Designing a minibinder against molybdenum cofactor guanylyltransferase

The binder covers a patch of two helices and their neighboring loops, where exposed hydrophobic side chains lie among charged ones. This surface belongs to molybdenum cofactor guanylyltransferase from Actinomycetota.

The target sequence is: MGRDKATTTLEGRTLFDWVYTALSQVVPEVVVAGRQAIQGVRSVPDTLAGGRGPSAGIITGLMEAKGRSILVVAVDQPWVRPATLAALLDVRPQPATPLDGRLQVTCSTYTPRCIPILEEAARKEGSLQPVIPQLEGTAIPPEHWRSWGEDGRSWFSVDTPGDLQEGRSRYGTPGAR

The starting binder, 63 residues long, is: EKLKIKFKKLEDSRPDDKVIIIEYGNYEIVIYIIDGKIYIRLRETDPDDKDNFTDKYYFLDLK

All structures here are computed, and each effect reflects how a structure prediction rates the interface rather than a measurement. Each step makes three substitutions in the parent sequence, the best design so far, so an outcome belongs to the group. The parent sequence changes only when a step improves on it.

On the binder's fourth strand, R41 touches target M63 and forms a salt bridge with target E64. Binder D55 lies near that same glutamate, while loop residue K50 has no steady partner. What do R41I, K50P and D55N do?

They are predicted to weaken binding greatly, and the binder can no longer be placed reliably. Losing the salt bridge is a plausible cause, though proline may also distort the loop.

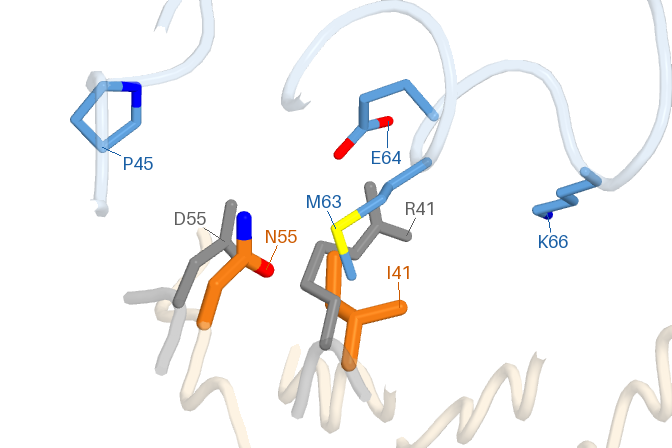
R41I and D55N near target M63, E64 and K66, with old side chains gray, new ones orange and target residues blue. Each close-up shows one of several predicted models, with close polar atoms joined by dashes; a bond that most other predictions lack is treated as absent in the text.

Binder loop residues E11 and S13 graze target G67 and R113 respectively, while V19, on the second strand, rests against target K66 and G67. How do E11S, S13E and V19N fare?

Computed binding goes down sharply, leaving no dependable binding arrangement. Polar asparagine may be a poor replacement for valine against the hydrocarbon stem of the target lysine.

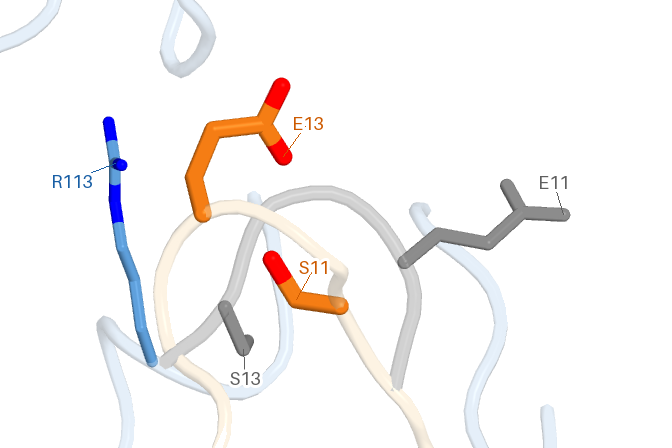
E11S and S13E near target R113, overlaid on the parent's pose.

On the binder's third strand, Y32 hydrogen-bonds to the target backbone at L62 and G67 and touches M63, P112 and I115. Binder I34 meets target P112, R113, I115 and P116, and binder F59 grazes target E119. What follows from Y32A, I34V and F59Y?

Predicted affinity is lower. Alanine reaches only target M63, valine keeps only R113 and P116, and the new tyrosine still grazes E119. The smaller side chains probably leave hydrophobic surface poorly covered.

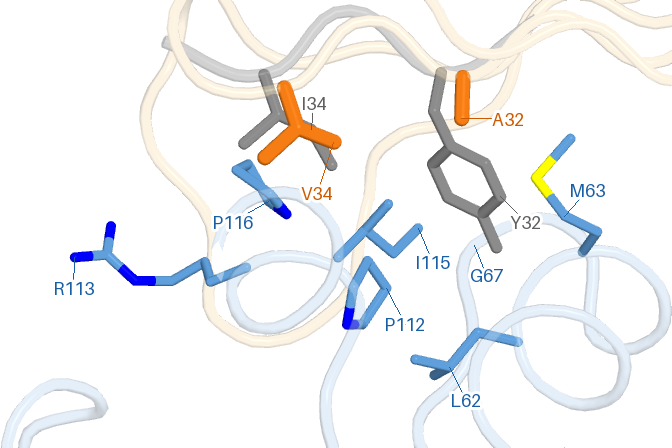
Y32A and I34V beside target L62, M63, P112, I115 and P116.

What happens with K8L, R43Y and Y57H, given that binder K8 brushes target K66, binder R43 forms a salt bridge with target E64, and binder Y57 lies against target T47?

This step is predicted to diminish binding severely, and the binder's position becomes uncertain. Tyrosine cannot replace the arginine's charge on the fourth strand, which may account for part of the loss.

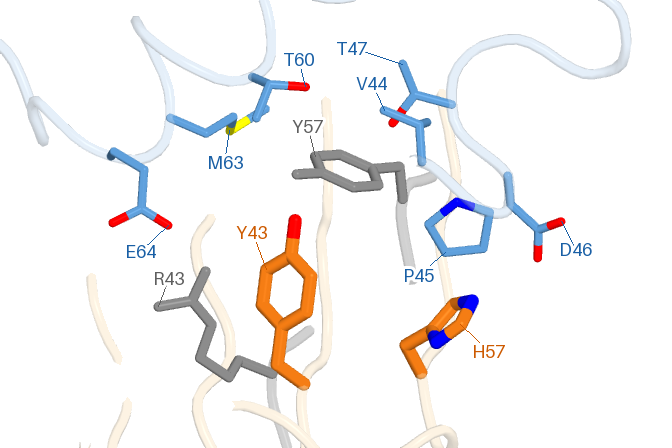
Y57H and R43Y near target T47, M63 and E64, overlaid on the parent's pose.

Binder F53 and K56, on the fifth strand, have no steady target partners. What if F53Y and K56M accompany R43F, which replaces an arginine paired with target E64?

Predicted affinity is far lower, with no reliable placement. Two different aromatic replacements now point toward a need for R43, although neither is tested alone.

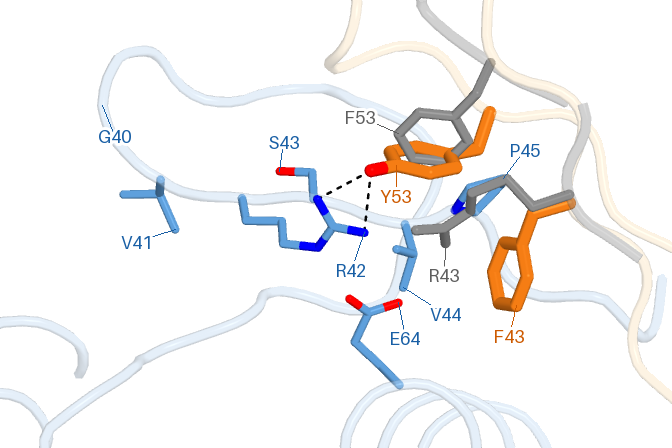
F53Y and R43F near target R42, V44, P45 and E64.

Binder E28, on the third strand, forms a salt bridge with target K66. In the binder's loops, E11 grazes target G67 and N52 has no steady partner. How do E11D, E28M and N52K compare?

Computed binding stays about the same, and the parent sequence is retained. M28 rests against target K66, D11 pairs with target R113, and K52 remains free. Either the old salt bridge is dispensable or the new contacts may compensate.

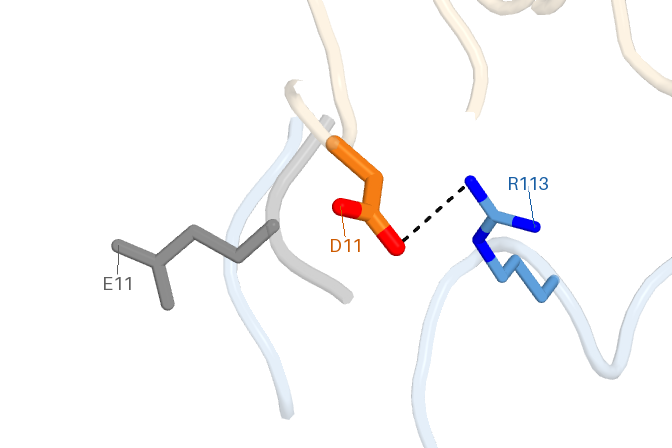
E11D beside target R113, with the old binder overlaid on the new pose.

Binder I21 touches target K66, binder I34 covers the patch around target I115 and P116, and binder F53 makes no lasting contact. What is the effect of I21L, I34E and F53Q?

Computed binding goes down steeply, and no trustworthy complex emerges. A likely contributor is the cost of stripping water from a charged glutamate against a largely nonpolar patch.

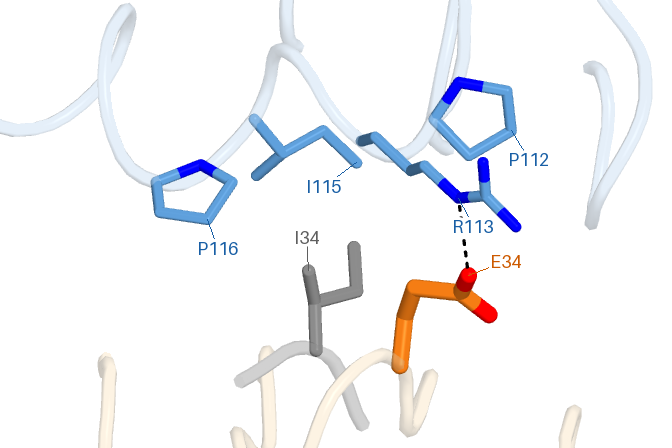
I34E facing target P112, R113, I115 and P116.

Binder D12 makes a backbone hydrogen bond with target R113, Y32 lies among target L62, M63, P112 and I115, and binder loop residue D51 has no steady partner. What comes of D12F, Y32K and D51P?

The set is predicted to weaken binding greatly, leaving the binder's placement unresolved. Lysine's charge probably suits the tyrosine's hydrophobic surroundings poorly, though either loop substitution could contribute.

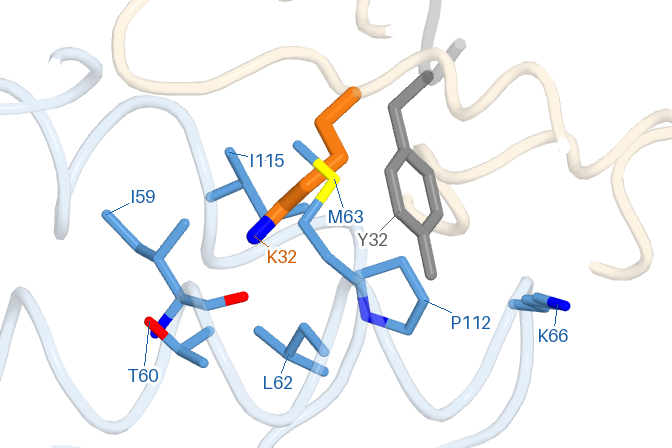
Y32K among target L62, M63, K66, P112 and I115, overlaid on the parent's pose.

On the binder's strands, K8 brushes target K66, V30 touches target M63 and K66, and D55 sits near the like charge of target E64. Do K8Q, V30I and D55E matter?

They are predicted to diminish binding. All three positions keep their partners, so the contacts do not explain the result.

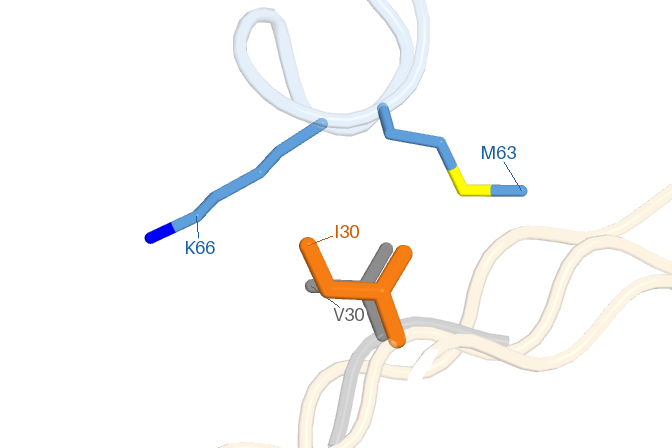
V30I against target M63 and K66.

In a binder loop, L10 touches target G67 and P112, and S13 grazes target R113. Binder F7, on the first strand, has no steady partner. What do F7I, L10I and S13G bring?

Predicted affinity is higher, and all three enter the parent sequence. Their partners are unchanged, leaving the cause unclear, though a branched isoleucine and a flexible glycine might let the loop settle differently.

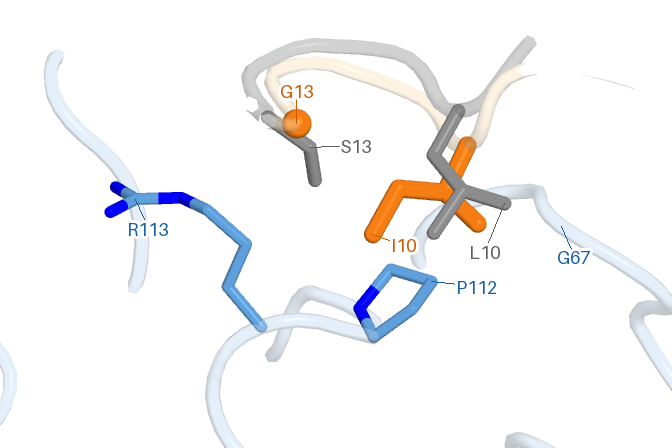
L10I and S13G near target G67, P112 and R113.

Binder E11 now lies along target R68 and hydrogen-bonds to the target backbone at G67 and S69. Binder E28 and R41 pair with target K66 and E64 respectively. What if E11K, E28R and R41E reverse all three charges?

Computed binding goes down. K11 keeps the G67 bond but loses S69 and approaches target R92. R28 pairs with target E64 yet sits near target R42 and K66, while E41 faces E64 and binder R43 loses its salt bridge. Repulsion between like charges probably outweighs the new pairing.

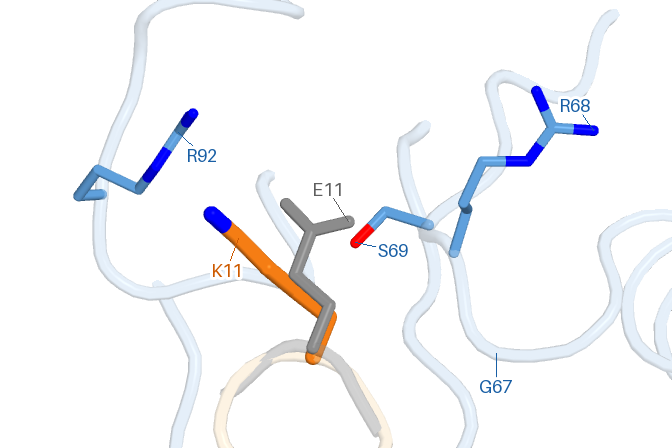
E11K near target G67, R68, S69 and R92.

Binder E1 at the chain's start, K6 on the first strand and K9 in the following loop all lack steady target contacts. How does the design respond to E1Q, K6Y and K9P?

The step is predicted to boost binding and is carried forward. None of the new residues gains a steady contact, so the benefit may be indirect, perhaps from proline stiffening the loop.

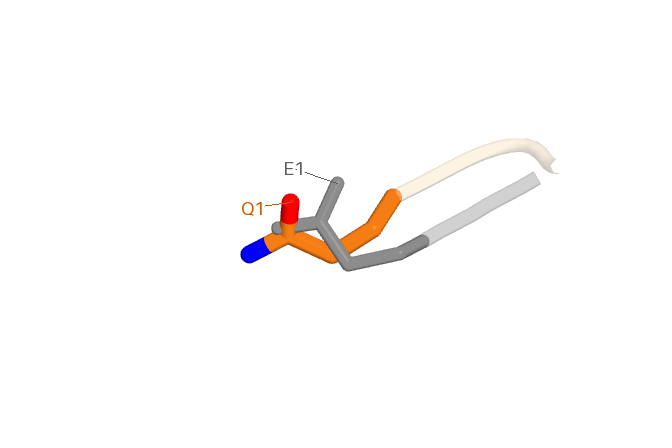
E1Q, with no target residue close enough to draw.

Binder D12 now only skims target Q94, T111 and R113, while binder strand residues K4 and I38 have no lasting partners. What results from K4R, D12G and I38A?

Computed binding goes up, and these substitutions join the parent sequence. G12 grazes target R113, while R4 and A38 stay free. Elsewhere, binder D35 gains a salt bridge with R113 and binder F59 meets target L48, so a small repositioning may explain the gain.

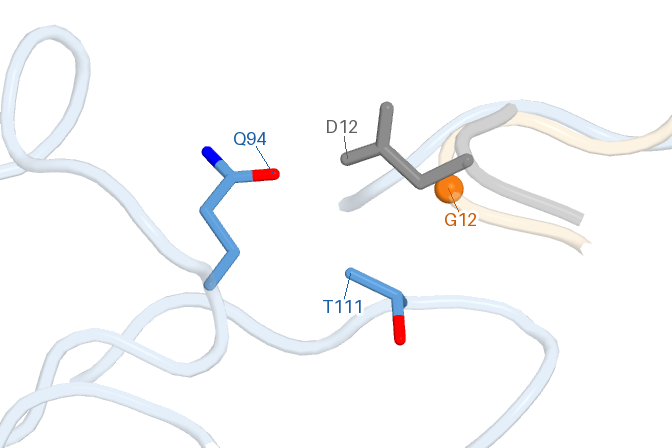
D12G near target Q94 and T111.

Binder E11 runs along target G67 to S69, V30 touches target M63 and K66, and binder R41 pairs with target E64. Where do E11Q, V30E and R41K lead?

Predicted affinity is much lower. Q11 keeps its contacts and K41 keeps the salt bridge. E30 pairs with target K66 but leaves M63, and binder V19 loses target K66 and G67. The added charge pair seems a poor trade for nonpolar contact.

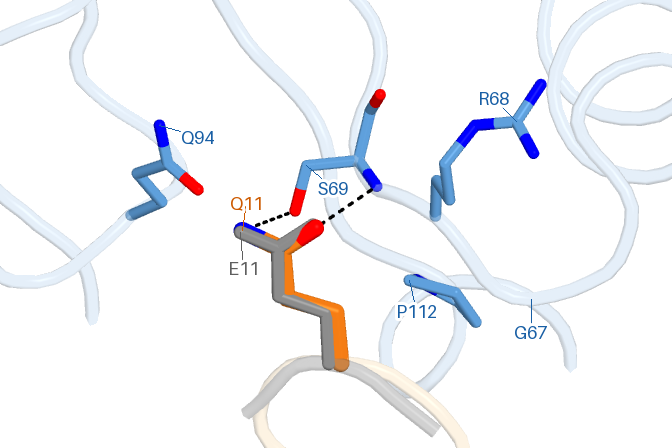
E11Q beside target G67, R68 and S69.

Binder K8 now hydrogen-bonds to the backbone of target K66, and Y32 to that of target L62 and G67. The binder's terminal K63 has no steady partner. What about K8G, Y32I and K63R?

Predicted affinity is essentially unchanged, so the parent sequence stays. Those hydrogen bonds vanish, and G8 and R63 are free, but I32 touches target M63 and I115. Set beside the alanine and lysine variants, this suggests that hydrophobic bulk matters more here than the hydroxyl.

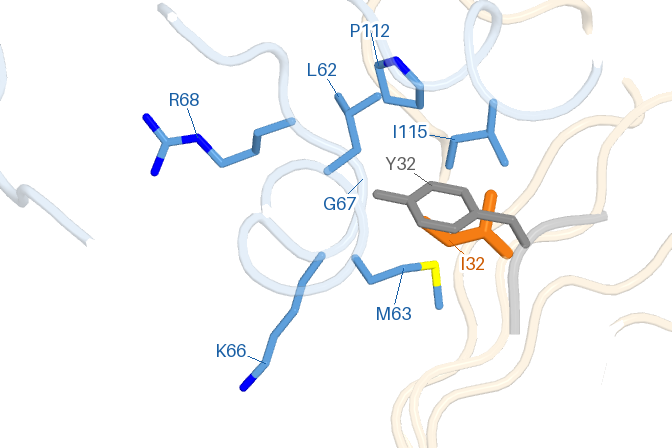
Y32I among target L62, M63, G67, P112 and I115.

Binder I10 touches target G67 and P112, loop residue D17 pairs with target R113, and Y57, on the binder's fifth strand, now covers target L48 and M63. How do I10V, D17K and Y57I perform?

They are predicted to weaken binding substantially. V10 keeps only target P112, I57 keeps only target L48, and K17 has no steady partner. Losing a salt bridge together with nonpolar coverage is the likely reason.

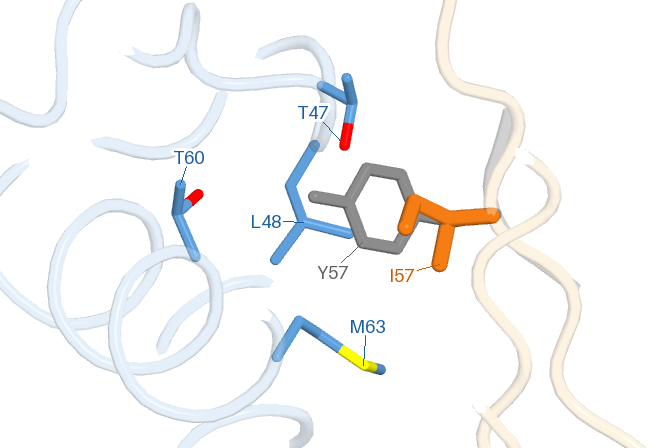
Y57I near target T47, L48, T60 and M63.

Binder I34 and its fourth-strand neighbor Y39 both touch target I115 and P116, with Y39 also reaching target E119. Binder R43 pairs with target E64. What changes with I34L, Y39E and R43A?

Computed binding goes far down. L34 loses target I115, E39 loses target P116 and brings negative charge beside E119, and A43 has no steady contact. Repulsion, poorer fit and the missing salt bridge could all contribute.

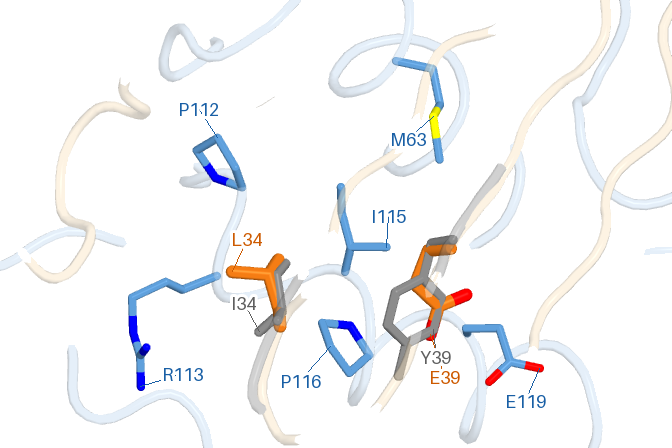
Y39E and I34L near target R113, I115, P116 and E119.

With binder I10 against target G67 and P112, Y39 against target I115, P116 and E119, and Y57 against target L48 and M63, what do I10A, Y39L and Y57R do?

Predicted affinity is lower. A10 retains only target P112, L39 touches target M63 and I115, and R57 meets target L48 and I59. The rearranged contacts apparently do not make up for two aromatic rings and the larger loop side chain.

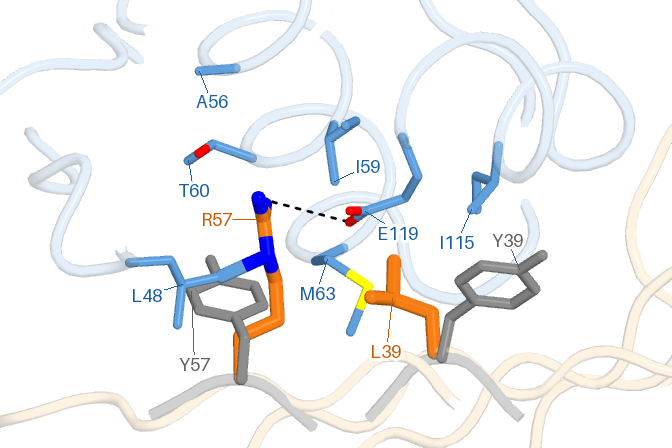
Y57R and Y39L near target L48, I59, M63, I115 and E119.

The best design overall carries E1Q, K4R, K6Y, F7I, K9P, L10I, D12G, S13G and I38A, and its predicted affinity is far higher than that of the starting binder.

Its sequence is: QKLRIYIKPIEGGRPDDKVIIIEYGNYEIVIYIIDGKAYIRLRETDPDDKDNFTDKYYFLDLK

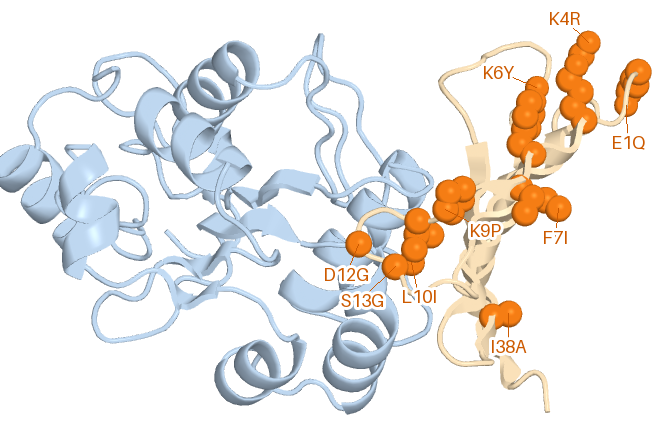
The final complex, with the target pale blue, the binder pale orange and side chains that differ from the start as orange spheres.

The predictions favor a binder with a hydrophobic center. Binder V19 and V30 lie against target K66, while V30, Y32, I34, Y39 and Y57 together cover target L48, M63, I115 and P116. Position 32 appears to accept a large aliphatic side chain, whereas the best design keeps tyrosine at 39 and 57.

Around that center, the predictions favor complementary charges, with binder R41 and R43 facing target E64 and binder D17 and D35 facing target R113. Binder I10 and E11 follow the target loop around G67. Every improving step includes a proline or glycine near these two residues and leaves the central contact residues in place, which suggests that loop shape matters too.

The changes to avoid, each inferred from grouped substitutions, are charge at binder positions 30, 32, 34 or 39, a polar residue at 19, smaller hydrophobic contact residues, and loss of the charges at 17, 41 or 43.